# Nanobody side chains against ribosomal protein S6e

A leucine on a helix of the target sits among side chains from the starting nanobody's CDR1, CDR3 and framework, with charged and polar residues around it. The target is 30S ribosomal protein S6e from unclassified Diapherotrites, possibly a single domain of it.

Target sequence: MIVNLANPKTKKTYNVKTEGLVFIGRKLGETVDLNVINLKGEGQITGGSTKTGSPMVPFVTGSIQKKVLLSKGLAFKSRFKGEKKRRTVFGNTINEKVEQVNMKIVKIDHSVNLDELFPQKKKEEKK

Starting nanobody: QVQLVESGGGLVQAGGSLRLSCAASGRTDSINVMGWFRQAPGKERDIVAAIYWNDGSTYYADSVKGRFTISRDNAKNTVYLQMNSLKPEDTAVYYCNAAFPDPRTYRVVESWGQGTQVTVSS

Co-folded model of the target and the binder:
């Protein structure tokens, strides 16, 4: 499982590789103790996706995959006004099928150096 | 490294009960969460229950809510799964799992037990 951990104060995002067990049963919008990934702080779950790429949505309860009709919104870019498209989504509760979790930092202890712990990727070369 | 040893599996009649145990050994001081997974023949390994070490919060799969209880012994780094009102569909190999950080890299790693068979006959 990959956690995309965003710091709203520095506007930086970190890729944290972790095991899915640490977030099983947590829901979209929930604030969780980051101690489960060995960080002194708190983070809010803002999104996620399954191994098959299905996005998590807040309006489907549980850890279930479901086809829903979507208009403009999450994980859906409409081609014209009023377009609806059937999309496979995942519910609001993390289970073992979730591959990525998006989080924003709510609190982080001064002792935590995220840049040292999770070095930023090299910029892609333009050649 | 953390090593996990399951015990308590066996054969039981439908409606019966079993208690599984998972003892953690090795570098257990940093365990963040432990849980139980199960795998029936021809199926993927699915979450059953989990317990968080820091706040004691629990998770249960919908198929076991109200029948199974996960608990821990803080002093022994041991997790229990009390399985009541067992059904034939609960038949599976049950695996203990623990997640813990590597203190040098701050990466989270996991360990799995060997599995213990639970068989529920009708």
């Amino acid at each position: 499982m990959i956690v995309n951990l965003a710091n709203p104060k520095t506007k930086k995002t970190y890729n944290v590789k972790t095991e899915g067990l640490v977030f099983i049963g947590r829901k979209l919008g929930e604030t969780v103790d980051l101690n489960v990934i060995n960080l002194k702080g708190e983070g809010q779950i803002t999104g996620g996706s399954t191994k098959t790429g299905s996005p998590m949505v807040p309006f489907v309860t549980g850890s279930i995959q479901k086809k829903v009709l979507l208009s403009k919104g999450l994980a859906f870019k409409s081609r014209f006004k009023g377009e609806k498209k059937r999309r496979t989504v995942f519910g609001n509760t993390i289970n073992e099928k979730v591959e990525q979790v998006n989080m924003k930092i709510v609190k982080i202890d001064h002792s935590v150096n995220l840049d040292e712990l999770f070095p930023q990727k090299k910029k892609e070369e333009k050649k | 490294q953390v090593q996990l040893v399951e015990s308590g599996g066996g054969l039981v009649q439908a409606g019966g009960s079993l208690r599984l145990s998972c003892a953690a050994s090795g570098r257990t001081d940093s365990i963040n969460v432990m849980g139980w997974f199960r795998q029936a023949p021809g199926k993927e390994r699915d979450i059953v229950a989990a317990i968080y070490w820091n706040d004691g919060s629990t998770y249960y799969a919908d198929s076991v809510k109200g029948r199974f209880t996960i608990s821990r012994d803080n002093a022994k780094n041991t997790v229990y799964l009390q399985m009541n009102s067992l059904k034939p569909e609960d038949t599976a190999v049950y695996y203990c799992n623990a997640a813990f950080p590597d203190p040098r890299t701050y990466r989270v790693v996991e360990s799995w037990g060997q599995g213990t068979q639970v068989t529920v006959s009708s």

All structures here, and all gains, losses and neutral effects, are computational estimates rather than measurements. Numbering runs sequentially along each chain and follows no antibody scheme. Swaps are always in the binder, and each candidate is compared with the template, the best design up to that point.

## Candidate 1

The swap is Y to G at position 106 in CDR3, where tyrosine rests against target N38 and L117. Is the effect on affinity enhancing, neutral or detrimental?

Prediction: Enhancing, and this becomes the template. The G106 backbone hydrogen-bonds to target N38, although binder V108 loses touch with target E19. Removing the ring may let the loop approach N38 more closely.

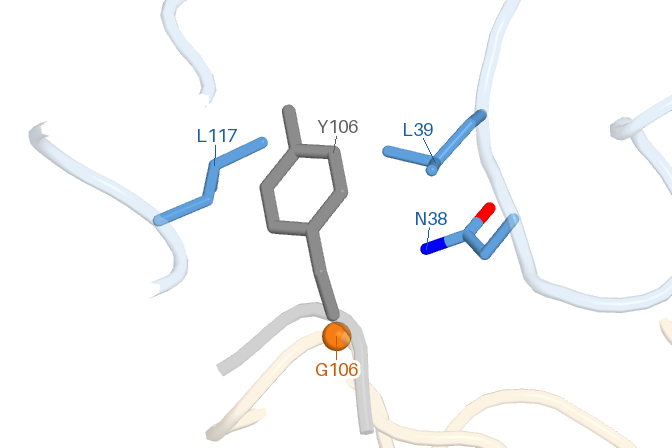
Y to G at position 106 near target N38, L39 and L117, with the old side chain gray, the new one orange and target residues blue. Each close-up shows one of several predicted models, with close polar atoms joined by dashes; some don't hold up in repeat predictions, and the text doesn't count them.

## Candidate 2

The swap is N to L at position 32 in CDR1, where asparagine hydrogen-bonds to the backbone of target V36. Is binding diminished?

Prediction: No, it is enhanced, and L32 is carried forward. Leucine lies against target V22 and N35, while binder R107 reaches target K17 and binder V108 regains E19. Covering the nonpolar V22 probably outweighs the lost hydrogen bond.

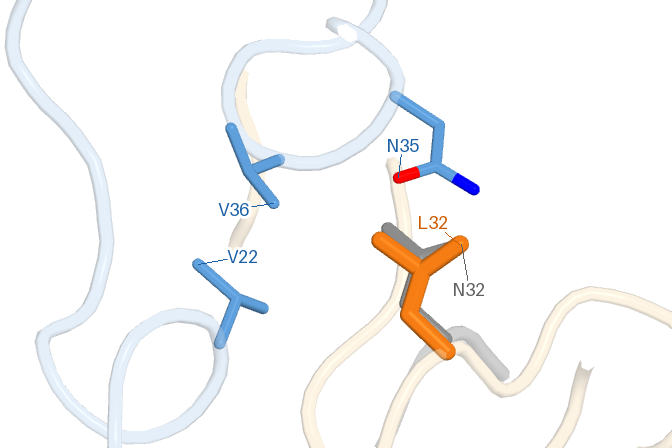
N to L at position 32, with target V22, N35 and V36.

## Candidate 3

The swaps are L to N at position 32, P to N at position 101 and E to D at position 110. The old residues touch target V22 and N35, N38, and E19, respectively. Does this cost any binding?

Prediction: Yes, binding weakens, so the template stays. N32 recovers its bond to target V36, N101 hydrogen-bonds to N38, and D110 still faces the like-charged E19. Binder D46 also gains a salt bridge to target K97. Undoing the favorable leucine is a plausible cause, though the other swaps may contribute.

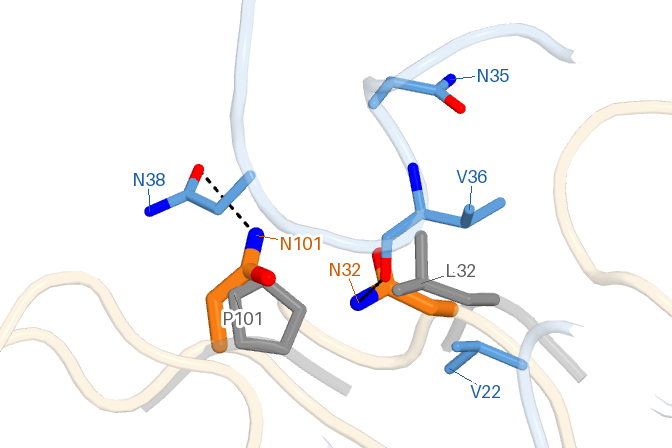
L to N at position 32 and P to N at position 101, with target V22, N35, V36 and N38.

## Candidate 4

The swaps are A to P at position 50, Y to T at position 59 and G to I at position 106. In CDR2, A50 touches target I24, while Y59 covers I24 and G25 and hydrogen-bonds to S63. G106 bonds to target N38. How should the effect on affinity be classified?

Prediction: Strongly detrimental, and all are dropped. The candidate has no reliable bound position, so its contacts cannot be read. Proline could distort the backbone, threonine lacks tyrosine's reach, and isoleucine could crowd N38, but none can be singled out.

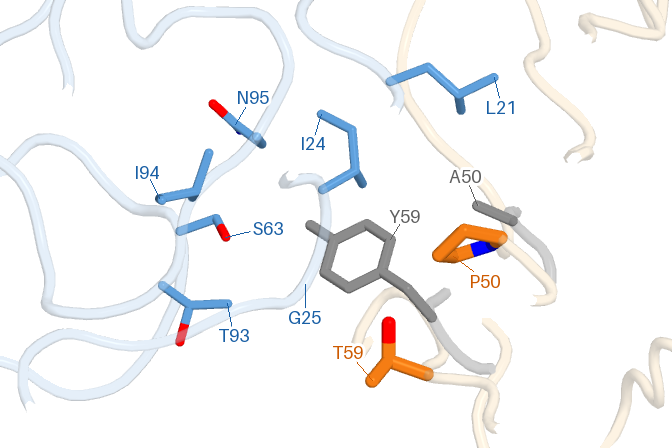
Y to T at position 59 and A to P at position 50, with target residues including I24, G25 and S63.

## Candidate 5

The swap is L to F at position 32, where leucine contacts target V22 and N35. Is binding to the target reduced?

Prediction: Yes, it is reduced, and leucine stays. The ring meets target N35 and V36 but misses V22, and binder R107 leaves target K17. Like asparagine, phenylalanine fails to cover V22, suggesting that shape matters as well as hydrophobicity.

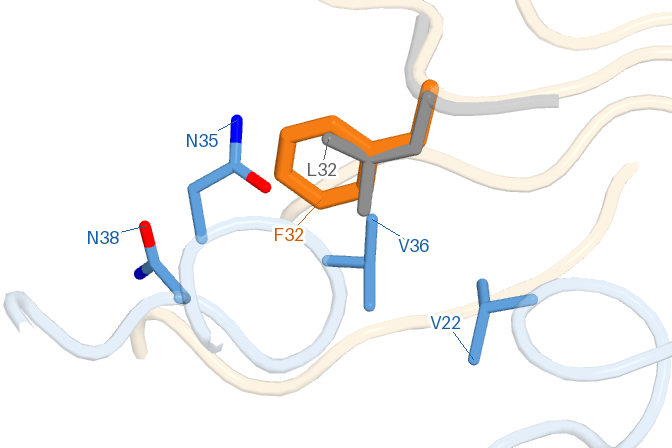
L to F at position 32, with target V22, N35, V36 and N38.

## Candidate 6

The swaps are Y to R at position 52, D to S at position 102 and E to K at position 110. In CDR2, Y52 hydrogen-bonds to the backbone of target V22 and I24 and leans on V22 and R26. In CDR3, D102 has no lasting partner and E110 adjoins target E19. Is there a cost in binding?

Prediction: No, binding improves, and all three enter the template. R52 keeps the I24 bond and lies against R26 despite their shared charge. S102 remains without a partner, K110 forms a salt bridge with E19, and binder F37 and N97 regain target L21. Turning repulsion into attraction at E19 may help, but the gain belongs to the set.

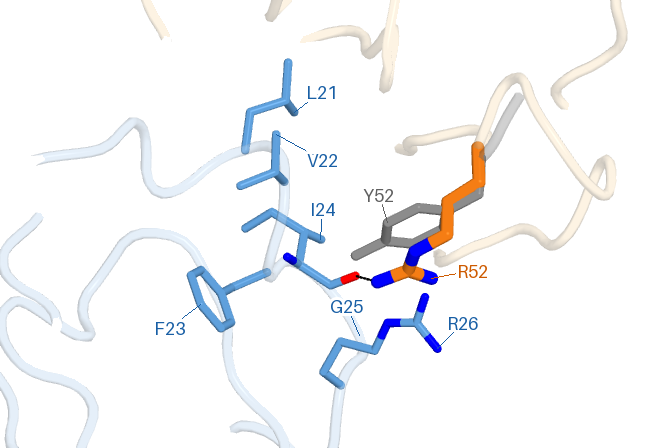
Y to R at position 52, with target V22, I24 and R26 among the residues drawn.

## Candidate 7

The swap is P to I at position 101 in CDR3, where proline touches target N38. Is the effect enhancing, neutral or detrimental?

Prediction: Neutral, so proline stays. Isoleucine also touches N38, while binder R107 loses target K17. Proline's rigid ring seems unnecessary for this contact.

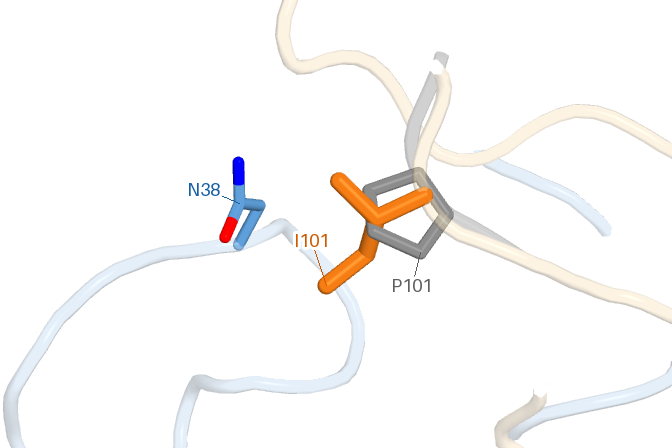
P to I at position 101, with target N38.

## Candidate 8

The swaps are M to V at position 34, P to L at position 101 and K to E at position 110. M34 in CDR1 grazes target L21, P101 meets N38, and K110 pairs with E19. Is binding diminished?

Prediction: No, it is about the same, and the template is unchanged. V34 and L101 keep similar contacts, while E110 trades the salt bridge for like charges. Binder L32 loses target N35, and binder R107 loses K17. Either the bridge is worth little or the accompanying swaps offset its loss.

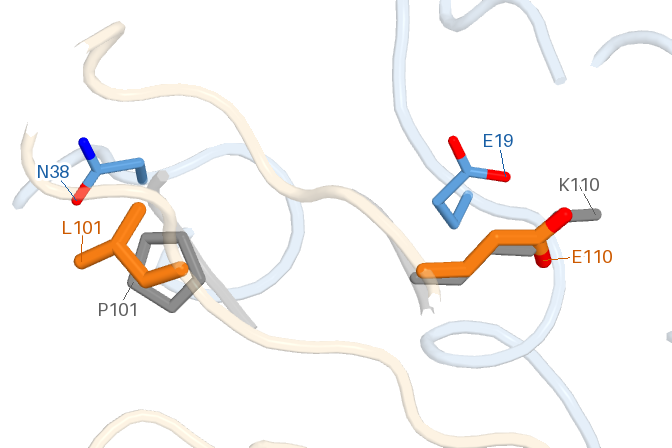
K to E at position 110 and P to L at position 101, with target E19 and N38.

## Candidate 9

The swap is N to G at position 54, a CDR2 residue with no persistent target contact. Does it cost anything in binding?

Prediction: No, binding holds about level, and N54 stays. Glycine makes no persistent contact either, which probably explains the indifference.

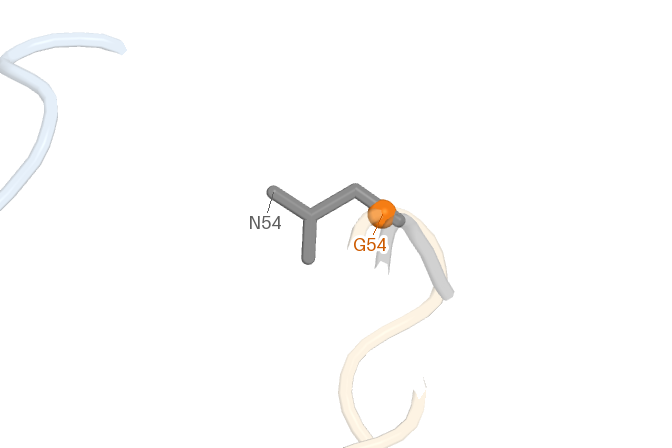
N to G at position 54, with no target residue close enough to draw.

## Candidate 10

The swaps are V to L at position 33, Y to F at position 59 and K to Y at position 110. V33 in CDR1 sits against target L21 and V22, Y59 contacts I24, G25 and S63, and K110 pairs with E19. Is affinity enhanced, unchanged or harmed?

Prediction: Greatly harmed, and the template stands. No dependable binding arrangement emerges. Leucine may crowd L21 and V22, phenylalanine lacks the hydroxyl for S63, and tyrosine cannot form the salt bridge. Their shares of the loss are unknown.

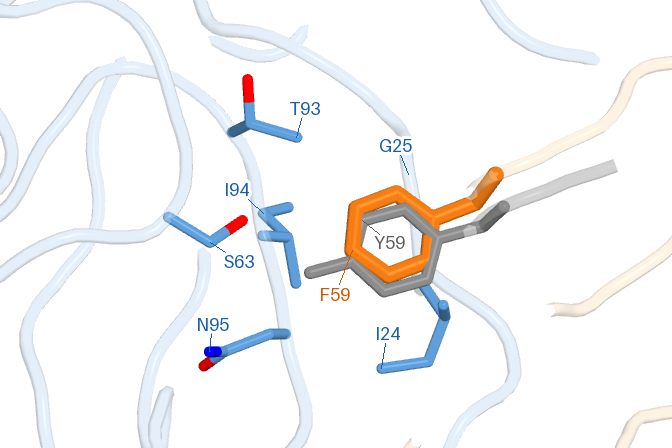
Y to F at position 59, with target residues including I24, G25 and S63.

## Candidate 11

The swap is P to H at position 101, beside target N38. Is binding weaker in this variant?

Prediction: No, it is roughly unchanged, and proline is kept. Histidine touches N38 and hydrogen-bonds to the backbone of target N35, while binder Y59 gains target N95. Binder L32, R107 and V108 lose target N35, K17 and I37, respectively, so gains and losses may cancel.

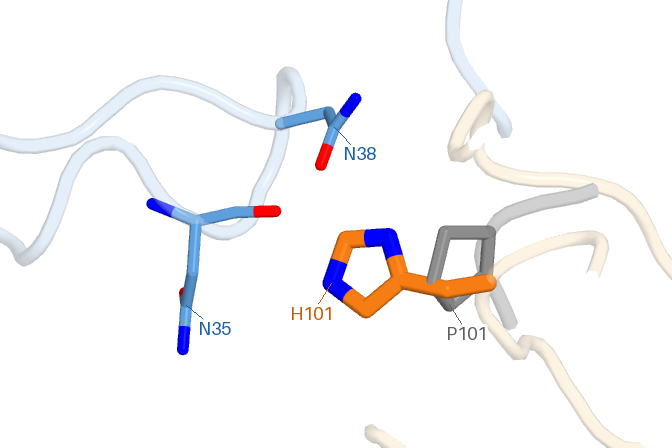
P to H at position 101, with target N35 and N38.

## Candidate 12

The CDR3 swaps are G to P at position 106, R to K at position 107 and V to P at position 109. G106 bonds to target N38, R107 touches K17, and V109 brushes E19. Is any binding given up?

Prediction: Yes, binding is lost, and the swaps are discarded. The nanobody shifts, none of the new residues holds a contact, and binder V108 leaves target E19 and I37. Prolines restrict the backbone and lack an amide hydrogen, so they may disrupt this loop's fit.

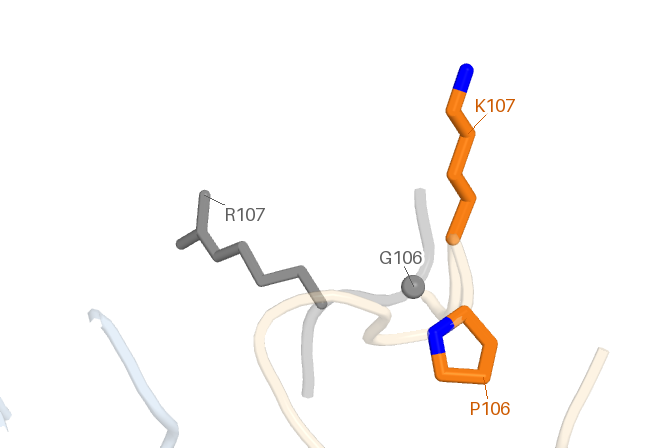
G to P at position 106 and R to K at position 107, with the old binder laid onto the new pose and no target residue close enough to draw.

## Candidate 13

The swap is K to R at position 110, where lysine forms a salt bridge with target E19. Is this enhancing, neutral or detrimental for affinity?

Prediction: Detrimental, so lysine stays. Arginine keeps the bridge, but binder N97 loses target L21. The bulkier tip may disturb the neighboring fit, and positive charge alone does not appear to decide this position.

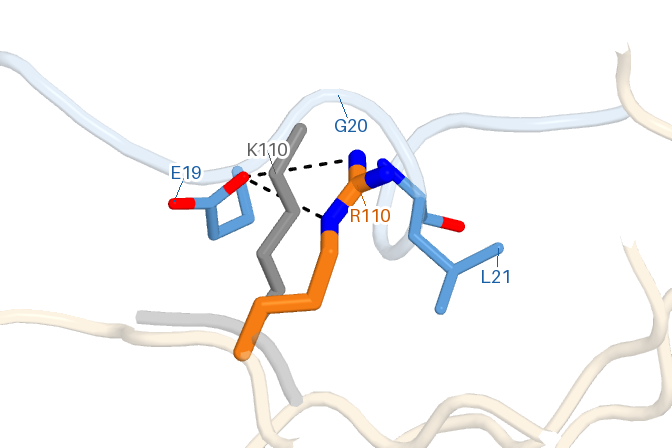
K to R at position 110, with target E19, G20 and L21.

## Candidate 14

The CDR3 swaps are A to S at position 98, R to P at position 107 and V to I at position 109. A98 skims target L21, R107 rests on K17, and V109 skims E19. Is binding diminished?

Prediction: Yes, diminished, and the template is retained. S98 and I109 remain marginal, P107 only grazes target K17 and N38, and binder T105 gains target L117. Neutral candidates also lose the K17 contact, so the contacts explain little. Backbone strain from proline is one possibility.

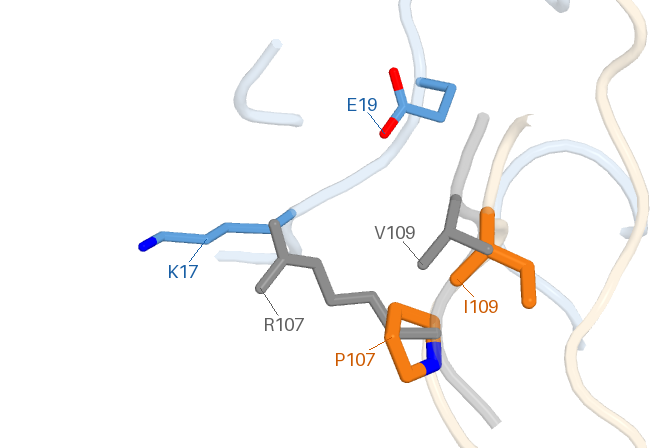
R to P at position 107 and V to I at position 109, with target K17 and E19.

## Candidate 15

The swap is R to I at position 52, where arginine hydrogen-bonds to the backbone of target I24 and lies along R26. Does this cost binding?

Prediction: Yes, a great deal, and arginine stays. Isoleucine scarcely reaches target V22 and R26. Binder D55 gains a salt bridge to R26, but binder L32 loses V22, and binder I47 and Y59 lose their hydrogen bonds to target E96 and S63. Tyrosine and arginine can both reach and bond to the I24 backbone, which the short, nonpolar isoleucine cannot do. That likely explains the loss.

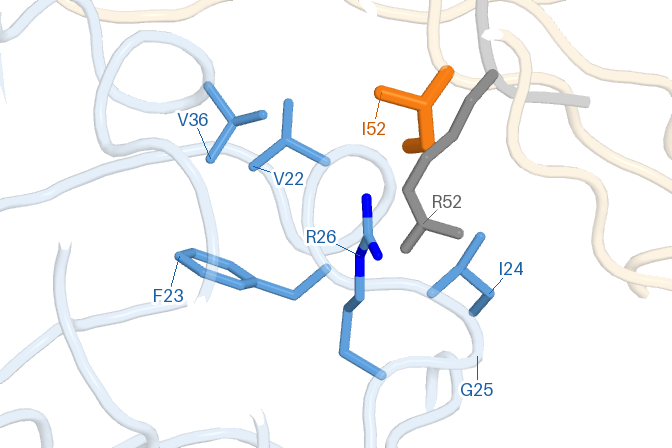
R to I at position 52, with target residues including V22, I24 and R26.

## What the target wants from a binder

The best design is candidate 6, predicted to bind far better than the start, with a confidently modelled interface. It carries L32, R52, S102, G106 and K110.

Final nanobody: QVQLVESGGGLVQAGGSLRLSCAASGRTDSILVMGWFRQAPGKERDIVAAIRWNDGSTYYADSVKGRFTISRDNAKNTVYLQMNSLKPEDTAVYYCNAAFPSPRTGRVVKSWGQGTQVTVSS

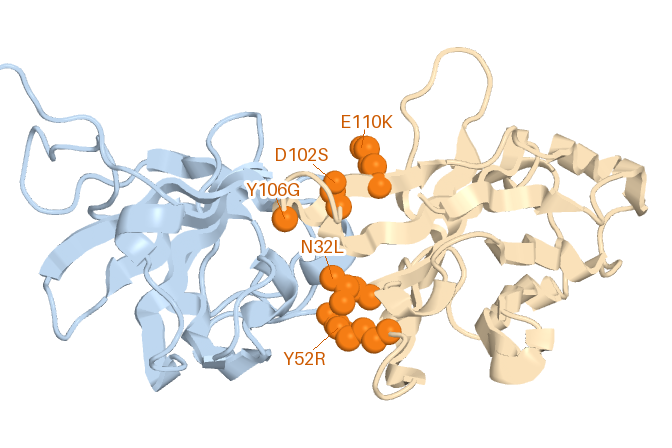
The whole final complex, with the target pale blue, the binder pale orange and side chains that differ from the start as orange spheres.

The predictions favor close coverage of target L21 and V22. Binder V33, F37, N97 and A99 surround L21, though none is tested alone, and leucine at position 32 suits V22 better than asparagine or phenylalanine does.

Along target I24 to R26, they favor a long hydrogen-bond donor at binder position 52. Y59 is worth keeping for target I24, G25 and S63, although both candidates that replace it carry other swaps. In the framework, binder D46 pairs with target K97 and I47 contacts E96.

In CDR3, the predictions favor glycine at position 106, with its backbone bonded to target N38. Lysine at position 110 is preferred to arginine opposite target E19, though the salt bridge's own value is uncertain. Position 101 accepts isoleucine or histidine, and position 54 accepts glycine, without predicted gain.

The clearest things to avoid are a short nonpolar side chain at position 52 and a bulky ring at position 32. New prolines in CDR2 or CDR3 also call for caution, since every candidate containing one is predicted to bind worse, though always alongside other swaps.